Fitting a nanobody to a helical surface of DnaA

A surface that mixes hydrophobic and charged side chains poses a double problem: a binder must cover the former without stranding the latter away from water. This largely helical site lay on a DnaA C-terminal domain-containing protein from Mesorhizobium, and the binder was a nanobody. All structures and binding changes described here were computed predictions, not measurements.

Target sequence: MKRVAEKSRPKRVATTLHAMIKQRGIPEWVRQIVRETCIEYGVPMVRVLGACRRAEVCLARYAAIYRVKHIRRRASAKKIGEWFGRDHTSVFFALARHAEITGRPSLTRYALVSCANPKRRPKPRKIR

Starting nanobody: QVQLVESGGGLVQPGGSLRLSCAASGITSRNYRVGWYRQAPGKQRELVARSFGFEDKYYADSVKGRFTISRDNDKSTVYLQMNSLKPEDTAVYYCNIQRIRVGGRSSEDSWGQGTQVTVSS

In silico complex, binder last:
Amino acid sequence: MKRVAEKSRPKRVATTLHAMIKQRGIPEWVRQIVRETCIEYGVPMVRVLGACRRAEVCLARYAAIYRVKHIRRRASAKKIGEWFGRDHTSVFFALARHAEITGRPSLTRYALVSCANPKRRPKPRKIR
Amino acid sequence: QVQLVESGGGLVQPGGSLRLSCAASGITSRNYRVGWYRQAPGKQRELVARSFGFEDKYYADSVKGRFTISRDNDKSTVYLQMNSLKPEDTAVYYCNIQRIRVGGRSSEDSWGQGTQVTVSS
Repeated sequence: MKRVAEKSRPKRVATTLHAMIKQRGIPEWVRQIVRETCIEYGVPMVRVLGACRRAEVCLARYAAIYRVKHIRRRASAKKIGEWFGRDHTSVFFALARHAEITGRPSLTRYALVSCANPKRRPKPRKIR
Repeated sequence: QVQLVESGGGLVQPGGSLRLSCAASGITSRNYRVGWYRQAPGKQRELVARSFGFEDKYYADSVKGRFTISRDNDKSTVYLQMNSLKPEDTAVYYCNIQRIRVGGRSSEDSWGQGTQVTVSS
């Protein structure tokens, strides 16, 4: 949206990768996991850390979130969300979805809400 | 529509090796989950190995360390390398390919017709 670039909205055409890393205080070990995941999935790191909703980018984001939690189990979903620019519910979803896709162990008690259960009642337990 | 053609089955002695192939025309992206299942007579079909991307692989405990799933995206082919084969590995082996969507909803599956693996002395 070309006309939006001149307004004082915080969302520009693109937020630089460097700016997101600095603003969010993303640790180097997290950045390395994201970088390696992006190489594997063939997607830009700036899009994985950004708001992009293309399927390949979302799937890479889920994988990166899962791998971060797998390496540092004590990192909270809230903290991981701060690094990825997501709320903690989105982190729980990413963890559960990646485990389901890959068959890897669940790192969360969050249940994936499907179309078959419209009265969703998420009760995520904190991951220590 | 994705078409799957399995090959590489056969009769082998215990301790032997086989390599199964699944040619999957029409795959153009990395959004596919690939898997190998097997079904022995009188048993339910069971997941043997599954892969998504290069690094996320799953193996059933009964085959871990002996079987290796891999893929060659340039040839649209999925492989199952089976080493140290045992009589209990005797089954019809099926290739499965599923496009993965972002949401919590699975998308369409494709299954091969199966290839027989028999491990007997």

Residues were numbered sequentially along each chain, not by an antibody scheme. Substitutions were always in the binder, and each variant was built on and compared with the template, the best design so far.

With R33G+E55D introduced, the predicted affinity for the target fell. In CDR1, R33 had hydrogen-bonded to the backbone of target E100 and I101, while E55 of CDR2 had rested against target E40. Glycine could not replace the arginine's reach, and aspartate shortened the acid. No reliable pose emerged to show which mattered.

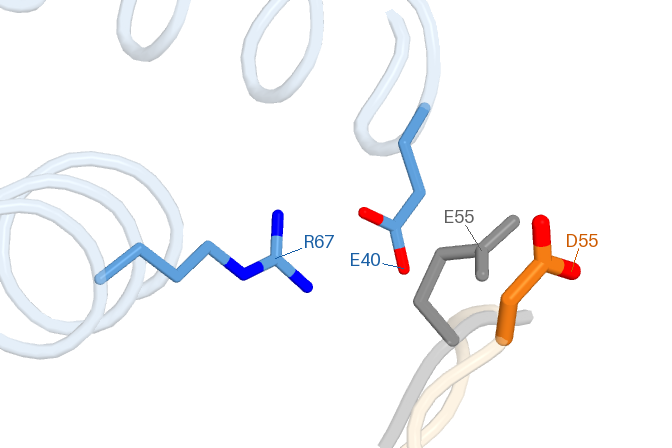
E55D near target E40 and R67, with the old side chain gray, the new one orange and target residues blue. Only one of the repeated predictions is pictured each time, with dashes for its possible hydrogen bonds; the text goes by what most predictions agree on, which may be fewer bonds.

For binding, I100L+V102T was predicted to be detrimental. In CDR3, I100 had lain against target L59 and I101, and V102 against target A55, C58 and Y62. The variant had no dependable pose, but moving a branch point or adding a hydroxyl may have spoiled this largely nonpolar fit.

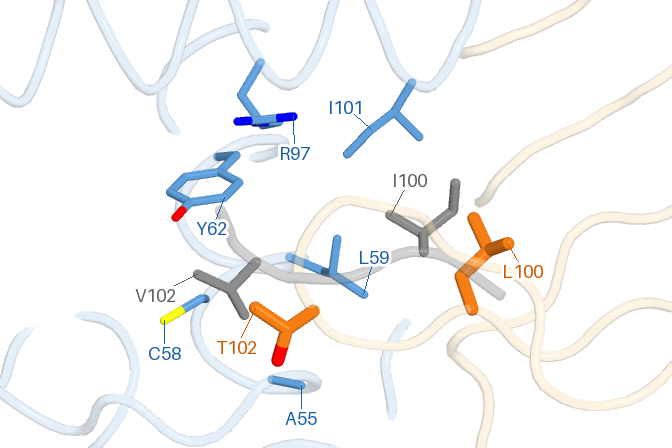
I100L and V102T beside target A55, C58, L59, Y62 and I101.

The model suggested that G103P+G104Y enhanced recognition. Both CDR3 glycines had only grazed target R97. Now P103 met target F93, while Y104 touched target C115 and formed a backbone hydrogen bond to target R97. Binder R105 gained a salt bridge to target E100, although binder D56 lost a hydrogen bond to target H98. Added surface and a stiffer loop plausibly helped, and this variant became the template.

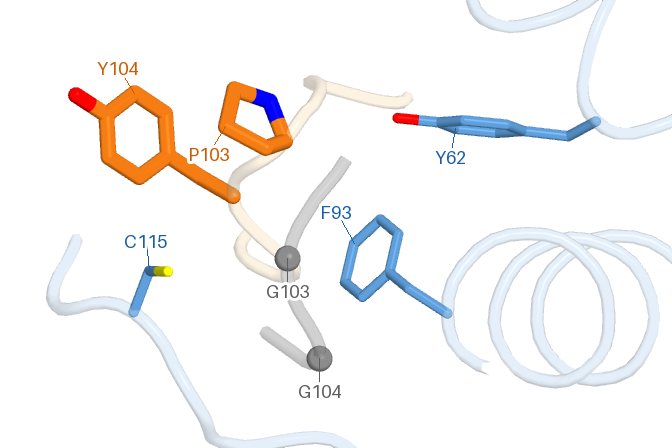
G103P and G104Y near target Y62, F93 and C115.

With R33T+F54Q+S107G introduced, predicted affinity dropped sharply, and no convincing pose remained. R33 had bonded to the backbone of target I101, F54 had covered target E40, and S107 had lacked a stable contact. Threonine was probably too short to replace arginine, although the loss of the aromatic ring could also have contributed.

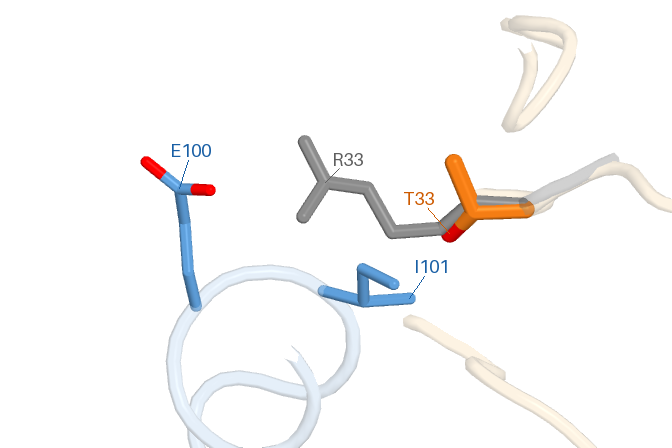
R33T near target E100 and I101.

E55Y+R105I was expected to be neutral for binding. Y55 preserved the glutamate's packing and backbone hydrogen bond with target E40. I105 gave up the salt bridge to target E100 but also removed a positive charge beside target R97, against which it still packed. These effects may have cancelled, and the template was kept.

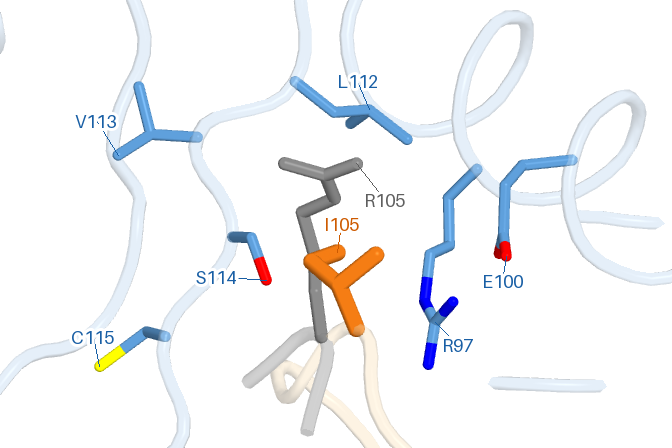
R105I among target R97, E100, L112 and S114.

The model suggested that E55S+D56Q+Y104A greatly hindered recognition. D56 in CDR2 had formed salt bridges with target R67 and R104, which neutral glutamine could not reproduce. The other substitutions trimmed side chains that had touched target E40 and C115. Without a credible pose, the loss could not be apportioned.

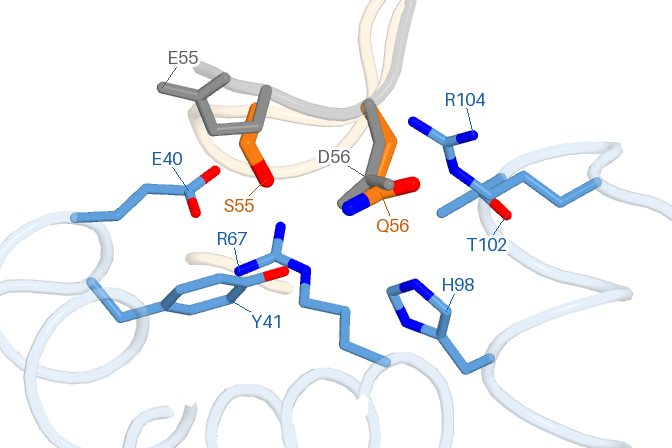
E55S and D56Q near target E40, R67, H98 and R104.

With N31F+E55Y introduced, predicted affinity rose. N31 in CDR1 had only brushed target A55 and L59, whereas F31 lay against target Y41, E56 and L59, a setting suited to a nonpolar ring. Y55 kept its hold on target E40 and added a backbone hydrogen bond to target R104 as the pose shifted. Since E55Y had appeared in a neutral pair, F31 was the likelier contributor, though it was never tested alone. Both entered the template.

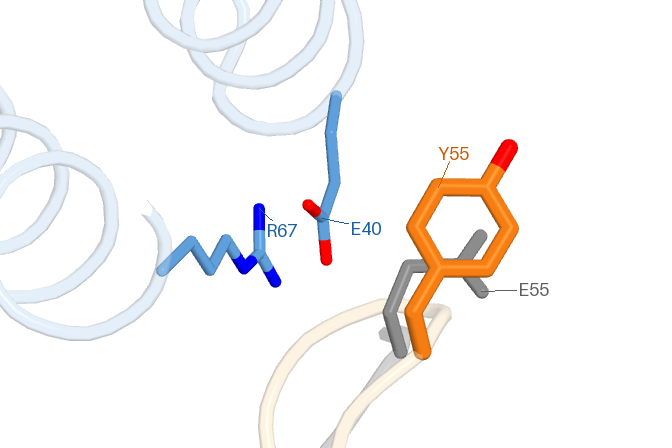
E55Y beside target E40 and R67.

For binding, F52I was predicted to be strongly detrimental. This CDR2 phenylalanine had spanned target Y41, L59, I101 and T102, and its replacement left no reliable pose. Isoleucine was still hydrophobic, so the patch apparently required the size or flat shape of the ring.

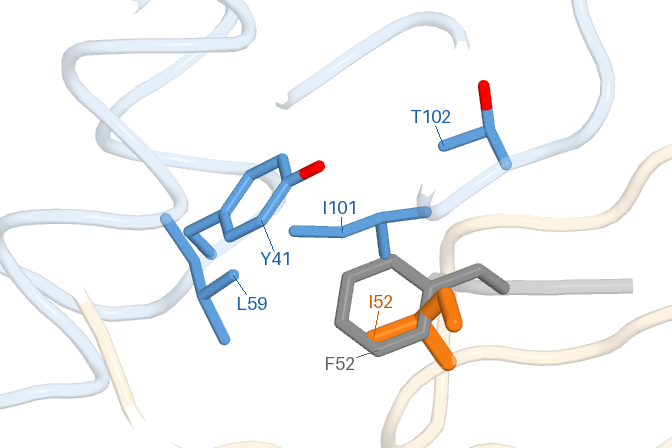
F52I among target Y41, L59, I101 and T102.

The model suggested that S106D left recognition essentially unchanged. In CDR3, serine had skimmed target R97, and aspartate merely skimmed target C115. The new charge found no evident partner, and the substitution was not retained.

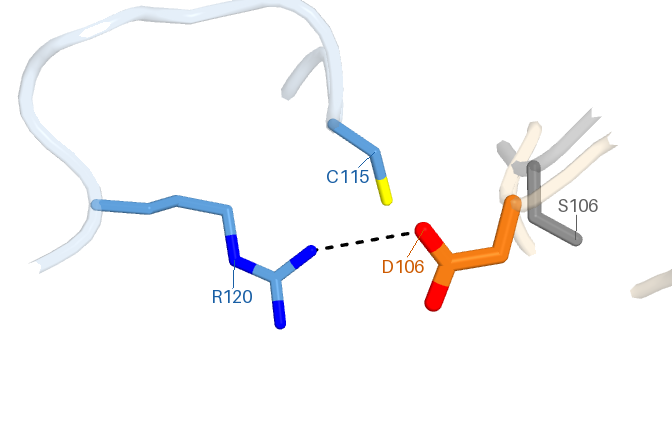
S106D near target C115 and R120.

With F52Y introduced, predicted affinity declined. Tyrosine still met target Y41, I101 and T102 but lost L59. The pose shifted, breaking the backbone hydrogen bonds from binder F54 and Y55 to target E40, although binder R33 gained a salt bridge to target E100. The ring seemed to preserve part of the fit, while the hydroxyl was poorly accommodated.

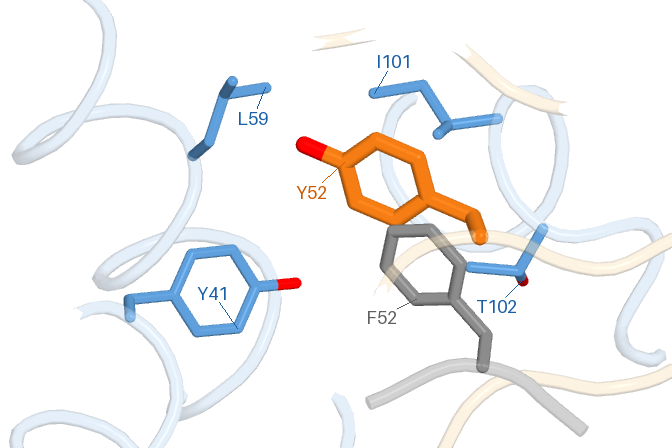
F52Y among target Y41, L59, I101 and T102.

S106R was predicted to be beneficial, and it joined the template. The serine had scarcely reached target R97, and the arginine made no persistent contact. Binder R33 gained packing on target I101 and a salt bridge to target E100, but both had also appeared with F52Y, so the contacts did not readily explain the gain.

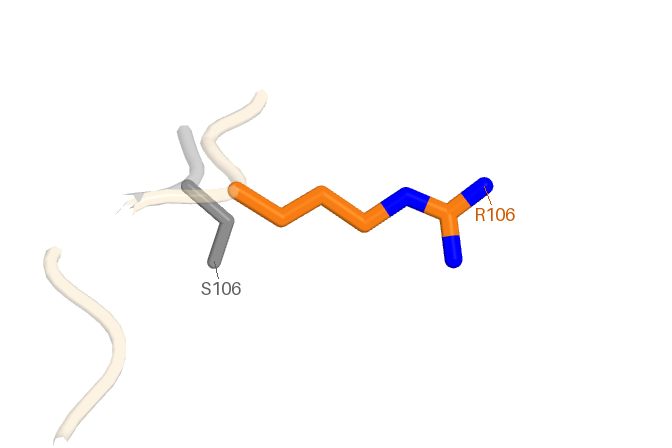
S106R, with no target residue close enough to be drawn.

The model suggested that F52L+V102F severely hindered recognition and gave no dependable pose. Leucine removed the ring that had covered target Y41, L59 and I101. Phenylalanine added bulk where valine had fitted against target A55, C58 and L59. Crowding there was possible, but after F52I, the missing ring alone could have accounted for the result.

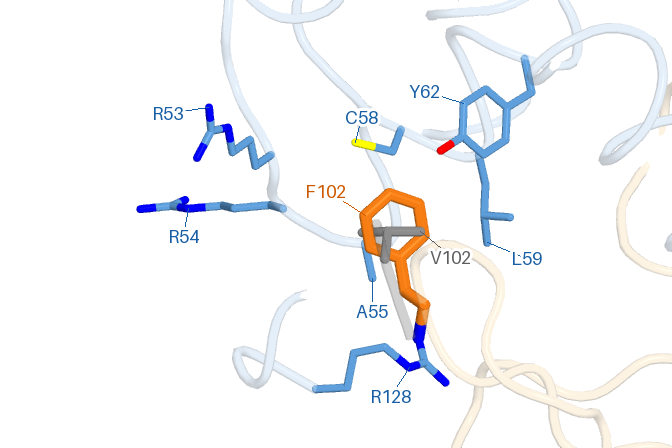
V102F near target A55, C58, L59 and Y62.

With F54R+Y58I+R105I introduced, predicted affinity increased. R54 retained the packing and backbone hydrogen bond with target E40 and brought a complementary charge, although no salt bridge appeared. In CDR2, Y58 had touched only target G103, while I58 also reached target R104. Position 105 stayed marginal, and binder R33 lost its recently gained contacts. Charge and packing may both have helped, and all three substitutions were carried forward.

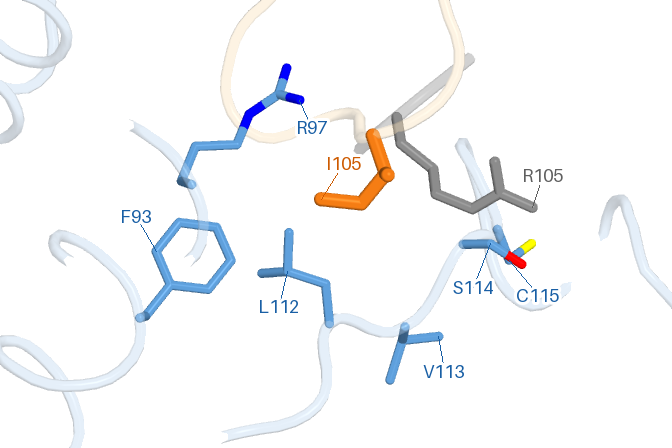
R105I near target F93, R97, S114 and C115.

For binding, G53M was expected to be beneficial. This CDR2 glycine had hardly touched target E40, whereas methionine packed against both E40 and Y41 of the target. Binder Y104 also gained contact with target E100. The flexible, nonpolar side chain probably filled unused space, and the variant became the template.

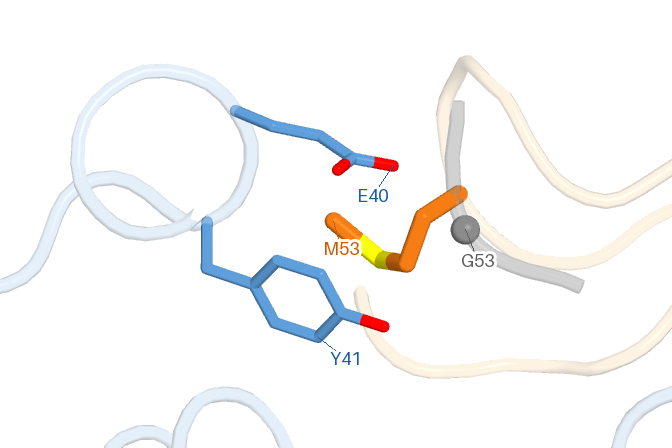
G53M beside target E40 and Y41.

The model suggested that R30D+D56E+D109G hindered recognition. In CDR1, R30 had hydrogen-bonded to the backbone of target Y41, a contact that aspartate lost. E56 preserved the salt bridges to target R67 and R104, and position 109 stayed clear of the target. The pose shifted, and binder Y104 left target E100. Either the missing arginine or the longer acid could have been responsible.

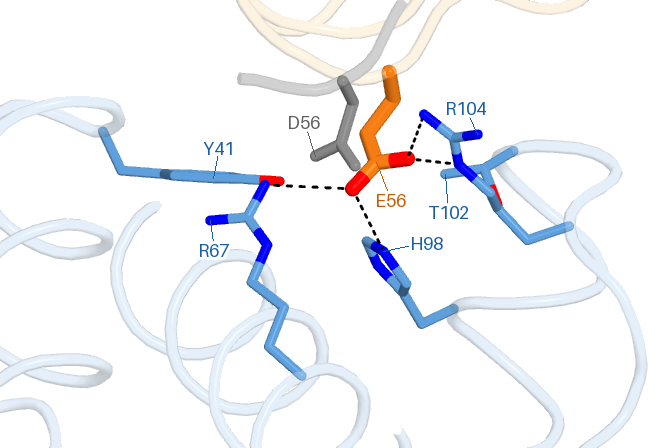
D56E near target R67, H98, T102 and R104.

With F31W+Q98E+R101P introduced, predicted affinity fell. W31 touched the same target residues as F31, P101 kept the backbone hydrogen bond to target R97, and position 98 had no lasting contact before or after. However, the pose moved, separating binder F52 from target L59 and binder V102 from target C58, and breaking the bond from binder Y55 to target R104. The larger ring or the rigid proline may have displaced these neighbors.

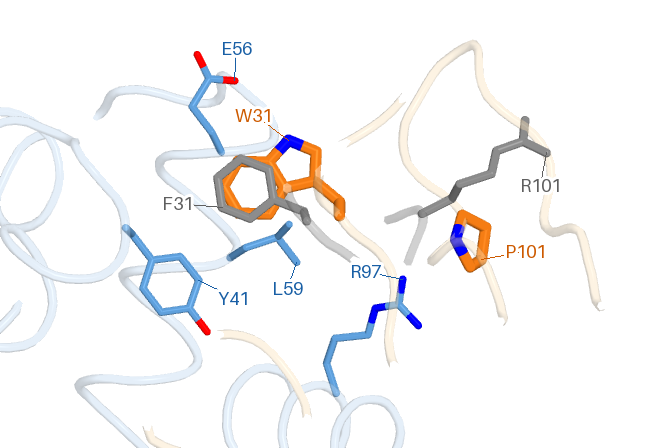
F31W and R101P near target Y41, E56, L59 and R97.

The best design was therefore the template carrying N31F+G53M+F54R+E55Y+Y58I+G103P+G104Y+R105I+S106R. It had a confidently modelled interface and was predicted to bind far better than the starting nanobody.

Final nanobody: QVQLVESGGGLVQPGGSLRLSCAASGITSRFYRVGWYRQAPGKQRELVARSFMRYDKIYADSVKGRFTISRDNDKSTVYLQMNSLKPEDTAVYYCNIQRIRVPYIRSEDSWGQGTQVTVSS

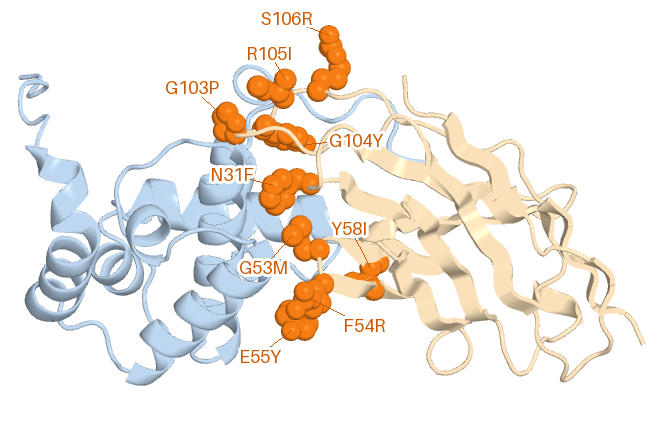
The final complex, with the target pale blue, the binder pale orange and the substituted side chains as orange spheres.

Overall, the predictions favored nonpolar cover for target Y41, L59 and I101, supplied by binder F31, F52, M53 and I100, with the compact V102 beside target A55 and C58. Single substitutions supported phenylalanine at 52 over isoleucine or tyrosine, methionine over glycine at 53, and, for unclear reasons, arginine at 106.

Around this core, and on evidence from combined substitutions, the predictions favored an acid at binder position 56 facing target R67 and R104, and arginines at 30 and 33 reaching the target backbone. Binder positions 54 and 55 held target E40 through backbone bonds and accepted quite different large side chains, while binder P103 and Y104 covered target F93, R97 and E100. The changes to avoid were losing or hydroxylating the ring at 52 and, less certainly, shortening the arginines at 30 and 33, neutralizing position 56, or making position 102 polar or bulky.